# Designing a minibinder against a DUF86 protein

The starting design is a 66-residue minibinder that lays two helices and their connecting loop against a largely helical site on its target, a DUF86 domain-containing protein from Leptolyngbyaceae. All structures and binding changes described here are computed, not measured.

Target sequence: MPRDLHSLFDIVHSAELVVQYTNGVLEEDFSTDEQLQDATIRRLLVIGEAAGRISEAGRNELSTIDWPKIRGLRNRLVHEYDNISLEIVWAIAQTEMTDLVSKIKPLLPTEDQLSTEE

Starting binder sequence: SSSSSEEKAEKVFDLIDLALGFLPDDLSSPSAKKALRILIRILKKHIPDNPDAKELISIFEDIINQ

Modelled complex:
């Protein structure tokens, strides 16, 4: 239970960073900006690792999320030198991170709720 | 290192399948349609002659047009 909350916060935070990093960025600029690529891929890897830490109960509660696919981000994206993997990273970053946030964030306690729970 | 066209297609399908896991439940939404259009572009660019890719493209186009 407490571990799932920490992992779910990690997922949301990294997903929001991906949106921030790529906001206003053209696909052609992303494809030539190695630093931006690395930062974006790093955030996706954190999401994949955090997804691997979610308990079975947490996955069942959030069953509309395809946890096996999210967990697969780590090894599928690391050290890819071809543009197919970068094109997929771009697609995930541009169109799919906001939806992941929208599914998880409403189930998380707010800062006020965390500070009132002892 | 050399790779077969089958090996390239498997990688593309695996990555498409990964991206599909992030789609919203409402496939009629604008964000789902945008994602599907990007995935169609990837399929057409990298494995356009693959029969399974052609079938996926047709399915994605049907969803987008609904």
């Amino acid at each position: 239970m407490p571990r799932d909350l920490h992992s779910l916060f990690d997922i949301v935070h990294s997903a929001e960073l991906v949106v921030q990093y790529t906001n206003g960025v053209l696909e052609e600029d992303f494809s030539t900006d190695e630093q931006l690529q690395d930062a974006t891929i790093r955030r996706l890897l954190v999401i994949g690792e955090a997804a691997g830490r979610i308990s079975e109960a947490g996955r069942n509660e959030l069953s509309t999320i395809d946890w096996p696919k999210i967990r697969g981000l780590r090894n599928r994206l690391v050290h890819e030198y071809d543009n197919i993997s970068l094109e997929i990273v771009w697609a995930i970053a541009q169109t799919e991170m906001t939806d992941l946030v929208s599914k998880i964030k409403p189930l998380l306690p707010t800062e006020d709720q965390l500070s009132t729970e002892e | 290192s050399s790779s077969s066209s089958e090996e390239k297609a498997e990688k593309v399908f695996d990555l498409i399948d990964l991206a599909l896991g992030f789609l919203p439940d409402d496939l009629s939404s604008p964000s789902a349609k945008k994602a599907l259009r990007i995935l169609i572009r990837i399929l057409k660019k990298h494995i356009p002659d693959n029969p399974d890719a052609k079938e996926l493209i047709s399915i994605f186009e049907d969803i987008i047009n609904q």

On the binder's first helix, Val12, Leu15, Leu18, Ala19 and Phe22 cover a hydrophobic stretch that includes target Leu73, Ile84, Ile88 and Ile92. Binder Lys11, Asp14, Asp17 and the loop residue Asp25 form salt bridges around it. The second helix meets target Glu87 through Ile42, Lys45 and His46.

Every mutation is in the binder. Each design is built on and compared with the baseline, the best design so far.

## Design 1

Q: What do Ala19Ser and His46Lys do to the starting design?

A: They are predicted to destabilize the complex. In the baseline, Ala19 rests against target Ile88, while His46 packs on target Ile84 and Glu87 and hydrogen-bonds to the latter. Serine brings a hydroxyl to a nonpolar contact, and lysine replaces a compact ring with a flexible chain. Either could be costly, but the variant has no reliable placement to show which.

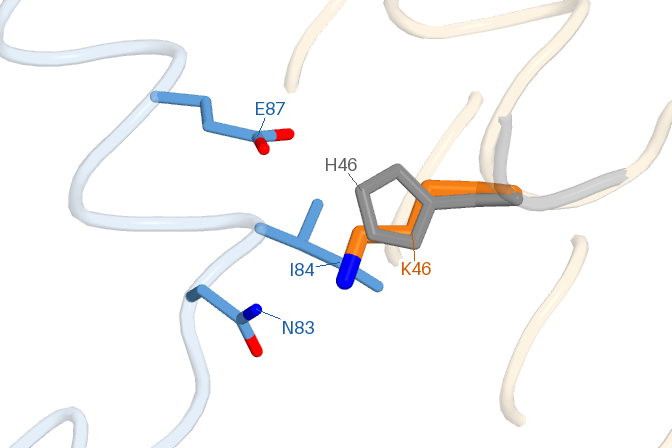
His46Lys near target Asn83, Ile84 and Glu87, overlaid on the earlier pose, with the old side chain gray, the new one orange and target residues blue. These views use one predicted model apiece and draw its polar contacts as dashes; only those that persist from model to model count as bonds in the text.

## Design 2

Q: How does the binder fare with Asp14Glu and Asp25Asn?

A: It is predicted to bind more weakly, and its position becomes uncertain. Baseline Asp14 forms a salt bridge with target Arg76, and Asp25 forms one with target Lys103. Glutamate keeps its charge whereas asparagine is neutral, so the loop mutation is the likelier culprit.

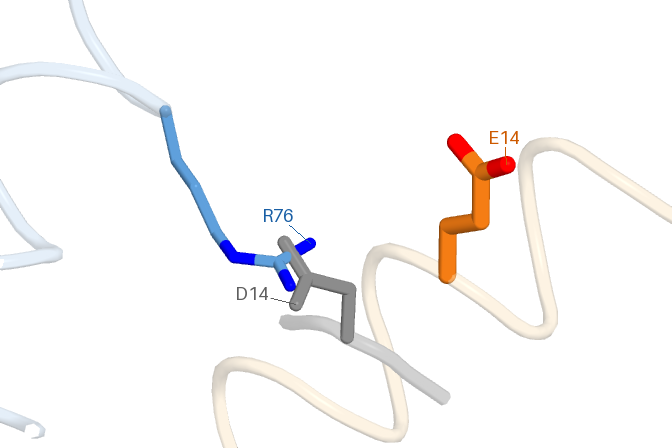
Asp14Glu beside target Arg76.

## Design 3

Q: What follows from Leu15Ala with Gly21Tyr?

A: The pair is predicted to be harmful. Leu15 covers target Ile84 and Ile88, which alanine may be too short to do. Gly21 only grazes target Asp66 and Lys69, and a tyrosine ring might crowd them. The new arrangement is too uncertain to confirm either idea.

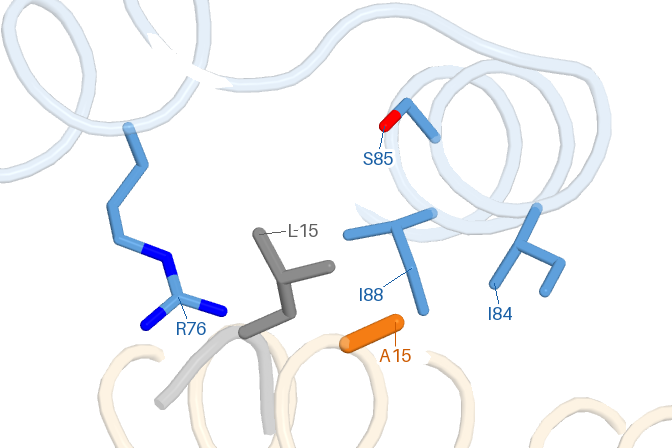
Leu15Ala with target Arg76, Ile84, Ser85 and Ile88.

## Design 4

Q: What is the effect of Leu15Phe and Ile42Leu?

A: These mutations are predicted to be damaging, leaving no dependable binding mode. Leu15 and Ile42 both touch target Ile88, from different helices. The replacements are still hydrophobic, which suggests that shape matters here as well as oiliness.

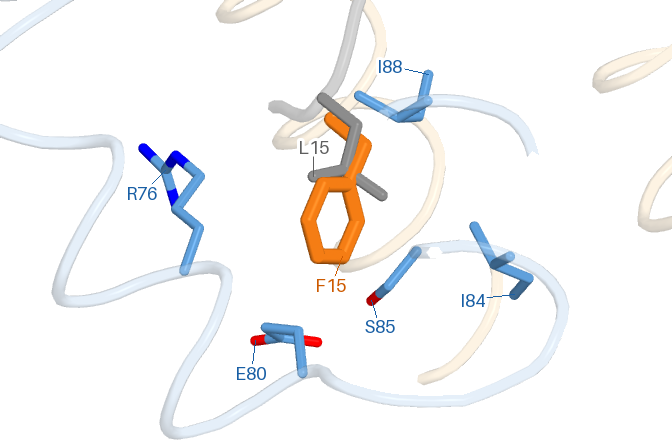
Leu15Phe with target Arg76, Glu80, Ile84, Ser85 and Ile88.

## Design 5

Q: How do Lys11Gln and Leu18Ile affect the complex?

A: They are predicted to stabilize it, and both are carried into the new baseline. Gln11 hydrogen-bonds to target Glu80 and Asp82, where lysine made salt bridges, so a neutral donor can serve this acidic patch. Leu18 packed on target Leu73, Arg76 and Ile92, whereas Ile18 packs on Gly72 and Leu73. Binder Leu15 gains contact with Arg76. Isoleucine branches nearer the backbone and may seat the helix better, though neither mutation can be credited alone.

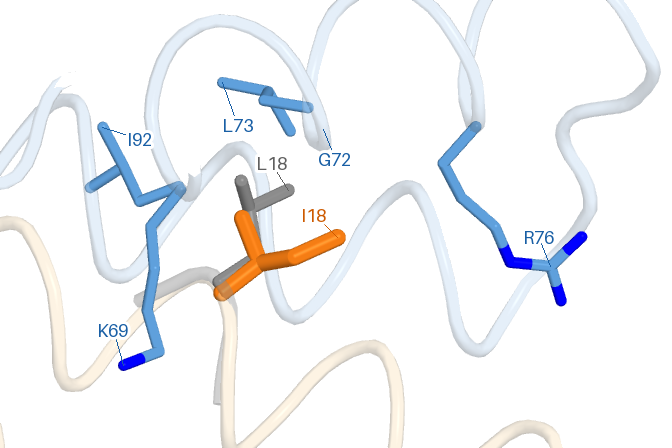
Leu18Ile with target Lys69, Gly72, Leu73, Arg76 and Ile92.

## Design 6

Q: What happens when Leu15Phe accompanies Lys45Ala?

A: The design is predicted to bind far more weakly and cannot be placed with confidence. Baseline Leu15 now fits against target Arg76, Ile84 and Ile88, a space that may not suit a rigid ring. Alanine at 45 also gives up the charge that pairs with target Glu87.

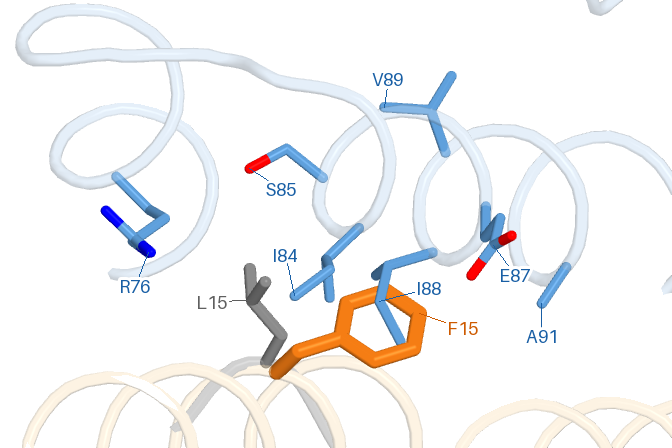
Leu15Phe overlaid on the earlier pose, with target residues including Arg76, Ile84 and Ile88.

## Design 7

Q: What comes of Phe22Lys and Leu23Tyr?

A: Together they are predicted to be very damaging. Phe22 nestles among target Ile70, Leu73, Ile92, Glu96 and Met97, a mostly nonpolar pocket where a lysine charge would probably be unwelcome. Leu23, in the loop, has only glancing contact with the target. No trustworthy structure emerges to show where its replacement goes.

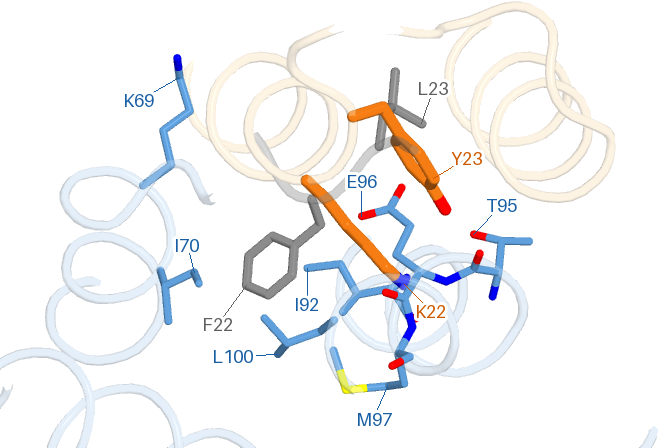
Phe22Lys and Leu23Tyr overlaid on the earlier pose, with target residues including Ile70, Ile92 and Met97.

## Design 8

Q: How does the complex respond to Phe22His and His46Arg?

A: They are predicted to destabilize it greatly, and the binding mode is unresolved. Histidine keeps a ring at 22 but is smaller and more polar, again suggesting that the pocket prefers a hydrophobic occupant. Arginine could pair with target Glu87, yet may not reproduce the packing of His46 against target Ile84.

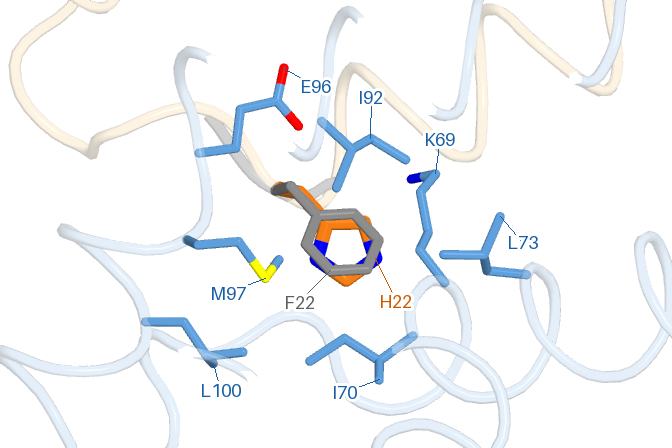
Phe22His overlaid on the earlier pose, with target residues including Ile70, Leu73, Ile92 and Met97.

## Design 9

Q: What do Asp14Glu and Gly21Ala do together?

A: They are predicted to be strongly advantageous, and both join the baseline. Glu14 keeps the salt bridge to target Arg76. Ala21 packs against target Lys69, which glycine only brushed, and alanine also generally favors a helix.

Other contacts shift too. Binder Phe22 exchanges target Glu96 for Leu100, and Asp25 gains a backbone hydrogen bond with target Asp99. Binder Ser31 hydrogen-bonds to the backbone of target Thr95, while binder Lys34 and Ala35 stop packing on that residue. Since Asp14Glu also appeared in design 2, the loss there more plausibly came from Asp25Asn, although the backgrounds differ.

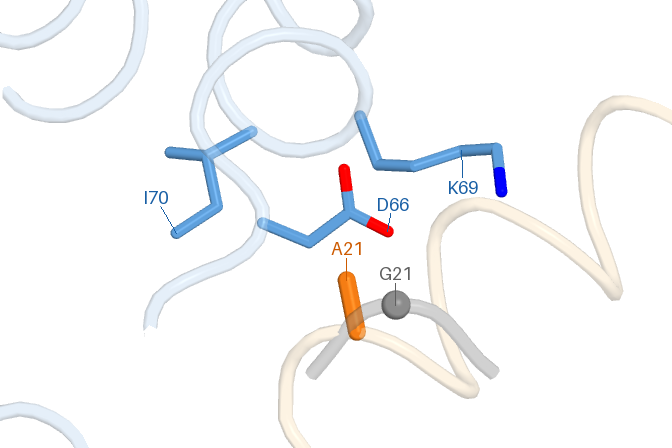
Gly21Ala with target Asp66, Lys69 and Ile70.

## Design 10

Q: What is the outcome of Gln11Met with Ala35Pro?

A: The combination is predicted to be very harmful, with no clear docking position. Methionine cannot replace the hydrogen bond from Gln11 to target Asp82. Ala35 lies at the fringe of the interface near target Ala91, Gln94 and Thr95, but proline lacks a backbone NH and could distort the second helix.

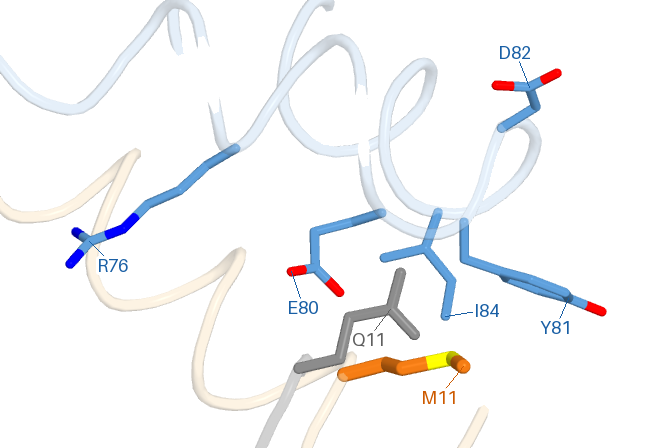
Gln11Met with target Arg76, Glu80, Tyr81, Asp82 and Ile84.

## Design 11

Q: How do Lys8Trp and Leu15Val change the prediction?

A: The binder is predicted to bind much more weakly, and its orientation is in doubt. Lys8 skims target Ile84, so tryptophan adds bulk at the margin. Valine may fall short of target Arg76, Ile84 and Ile88, which Leu15 spans. Both smaller and larger replacements at 15 have now accompanied losses.

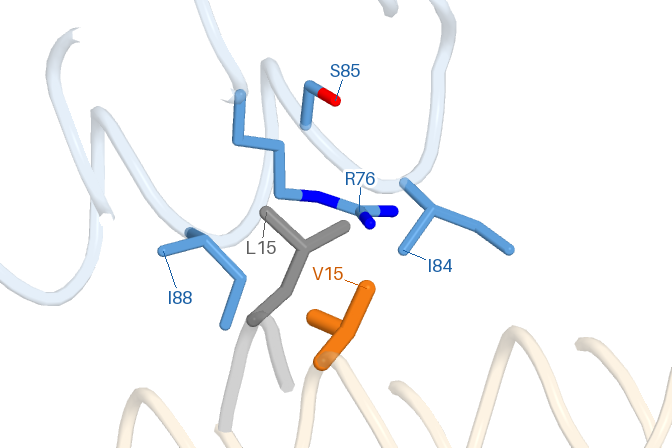
Leu15Val with target Arg76, Ile84, Ser85 and Ile88.

## Design 12

Q: What results from Ala21Gly and Ala35Ser?

A: These mutations are predicted to destabilize the complex severely, leaving its geometry uncertain. Glycine removes the methyl group that meets target Lys69, and serine adds polarity near target Thr95. Both also favor helices less than alanine does. The result fits a useful role for Ala21 without isolating it.

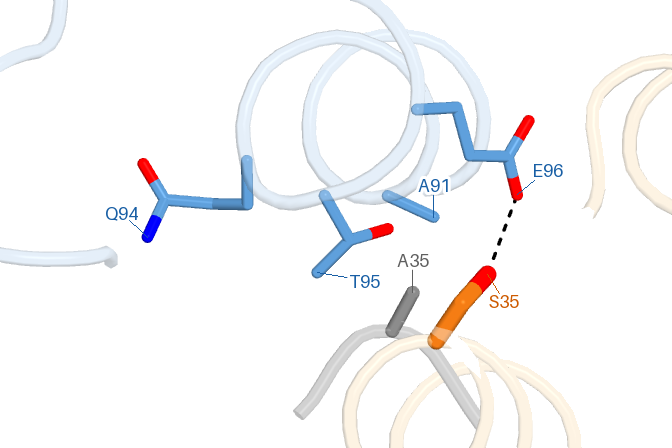
Ala35Ser with target Ala91, Gln94, Thr95 and Glu96.

## Design 13

Q: What about Glu14Lys combined with Leu15Phe?

A: This pairing is predicted to be highly damaging and yields no convincing placement. Lysine puts a positive charge where Glu14 paired with target Arg76, probably turning attraction into repulsion. Phenylalanine again disturbs, or may disturb, the neighboring fit of Leu15 against Arg76, Ile84 and Ile88.

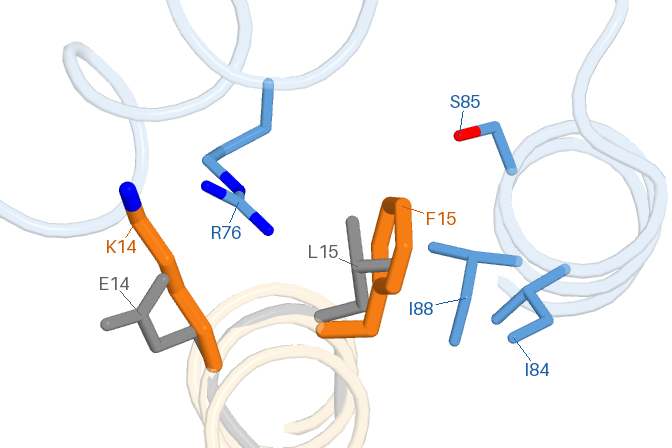
Leu15Phe and Glu14Lys overlaid on the earlier pose, with target Arg76, Ile84, Ser85 and Ile88.

## Design 14

Q: How does the binder do with Leu23Tyr and Lys45Leu?

A: Much weaker binding is predicted, without a settled arrangement. Leu23 only brushes target Thr95, so its contacts explain little. Leucine at 45 cannot form the salt bridge to target Glu87, a loss shared with design 6 that suggests the charge is useful.

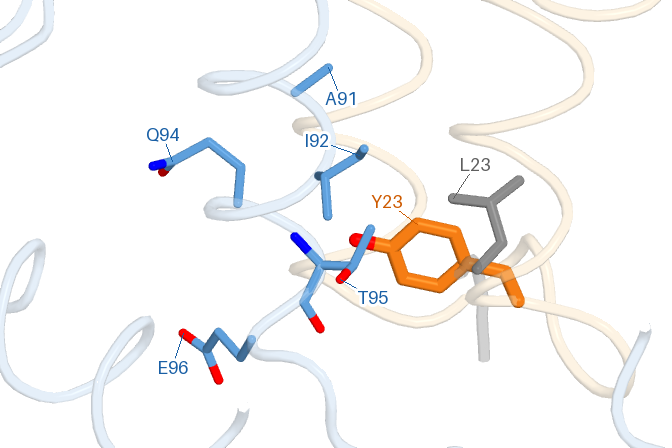
Leu23Tyr overlaid on the earlier pose, with target Ala91, Ile92, Gln94, Thr95 and Glu96.

## Design 15

Q: What is the effect of Asp17Gly and Ile42Val?

A: They are predicted to be helpful, and the baseline takes on both. Asp17 packed on target Lys69 and formed a salt bridge with it, whereas Gly17 hardly reaches it. Val42 keeps isoleucine's contact with target Glu87 but loses Ile88, and binder Ala19 also stops packing on Ile88. These lost contacts do not explain the gain, though smaller side chains might let the helices settle more comfortably.

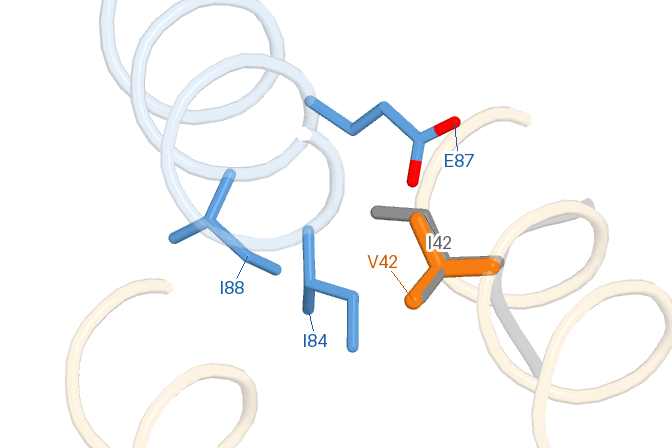
Ile42Val with target Ile84, Glu87 and Ile88.

## Design 16

Q: What happens with Asp25Glu and Val42Leu?

A: The design is predicted to bind far more weakly and has no well-defined position. Asp25 pairs with target Lys103 while lying close to the like-charged target Asp99, so a longer acid could upset a delicate balance. Leucine at 42, also present in design 4, may fit against target Glu87 less well than valine or isoleucine, which both branch near the backbone.

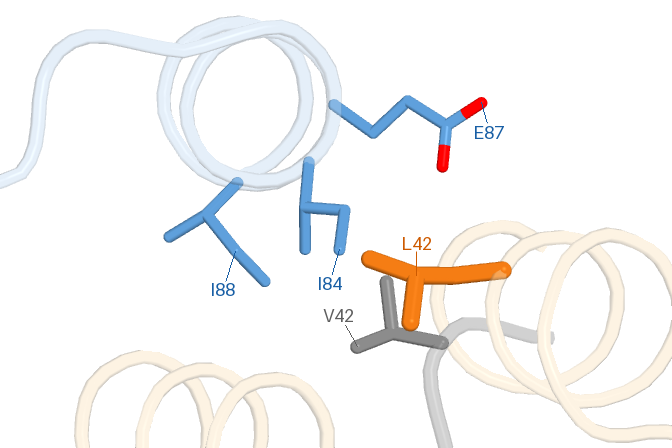
Val42Leu with target Ile84, Glu87 and Ile88.

## Design 17

Q: How do Ala21Lys and Asp25Trp fare?

A: They are predicted to be severely harmful. Ala21 now tucks against target Asp66 and Lys69. Lysine might pair with the former, but could crowd or repel the latter. Tryptophan at 25 forfeits the salt bridge to target Lys103. The modelled complex is too unreliable to separate these effects.

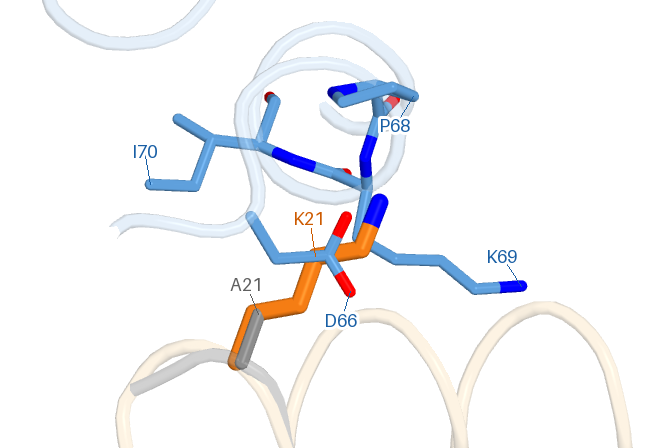
Ala21Lys overlaid on the earlier pose, with target Asp66, Pro68, Lys69 and Ile70.

## Design 18

Q: What do Val12Pro and Ile38Leu do to the complex?

A: They are predicted to destabilize it sharply, and no credible docking remains. Val12 packs on target Ile84 from within the first helix, which proline could kink. Ile38 lies against target Trp90, Ala91 and Gln94. Leucine is chemically a milder change, but its effect cannot be read apart from the proline's.

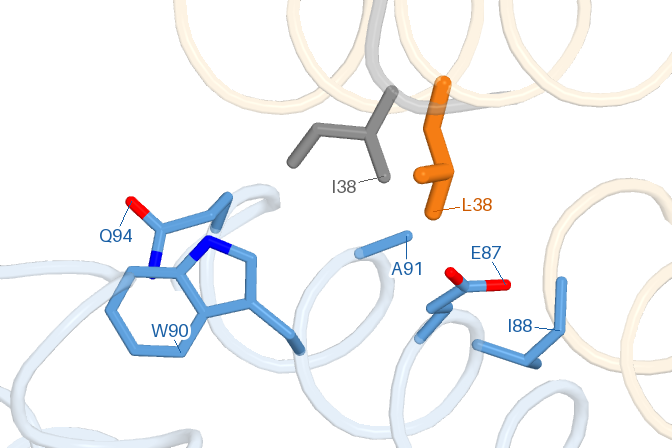
Ile38Leu with target Glu87, Ile88, Trp90, Ala91 and Gln94.

## Design 19

Q: What follows from Ala19Leu and Asp25Tyr?

A: The pair is predicted to be very damaging, with the binder's placement unclear. Ala19 sits just at the reach of target Ile88 and Ile92, and the gap may be too small for leucine. Tyrosine removes the charge facing target Lys103. Every replacement of Asp25 has accompanied a loss, though always with a second mutation.

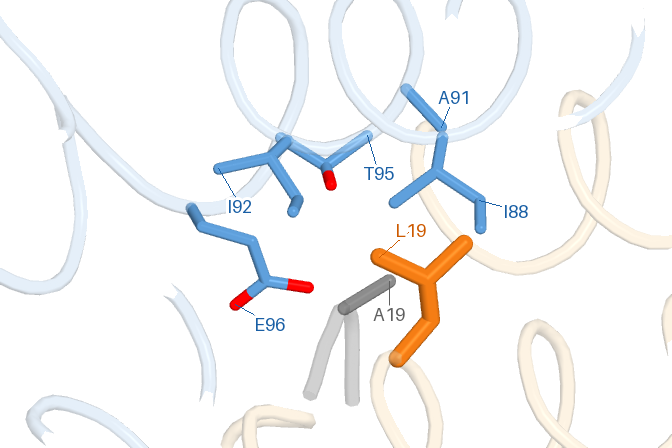
Ala19Leu with target Ile88, Ala91, Ile92, Thr95 and Glu96.

## What this target wants from a binder

The best design overall is design 15, which carries Lys11Gln, Asp14Glu, Asp17Gly, Leu18Ile, Gly21Ala and Ile42Val. It is predicted to bind far more tightly than the starting design, and its interface is modelled with confidence.

Final binder sequence: SSSSSEEKAEQVFELIGIALAFLPDDLSSPSAKKALRILIRVLKKHIPDNPDAKELISIFEDIINQ

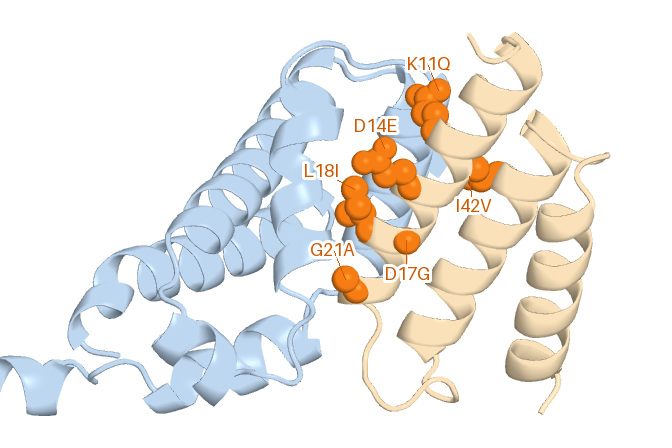
The final complex, with the target pale blue, the binder pale orange and side chains that differ from the start as orange spheres.

Because mutations came in pairs, preferences at single positions are inferences. The predictions favor a closely fitted hydrophobic core on the binder's first helix: Val12 and Leu15 over target Ile84, Ile18 against target Gly72, Leu73 and Arg76, and Phe22 in the pocket of target Ile70, Leu73, Ile92, Met97 and Leu100. On the second helix, they favor Ile38 against target Trp90 and Ala91, and a compact valine at 42. Small residues suit binder positions 17, 19 and 21, with alanine at the latter two.

Around this core, the predictions favor a hydrogen-bond donor at 11 for target Asp82, an acid at 14 for target Arg76, aspartate at 25 for target Lys103, and Lys45 and His46 for target Glu87. Binder Arg41 pairs with target Glu27 in both the starting and final designs but is untested.

The changes to avoid, by these predictions, are resizing Leu15, making position 22 polar, placing leucine at 42, adding bulk at 19 or 21, putting proline in a helix, and removing the charges that face target Arg76, Glu87 and Lys103.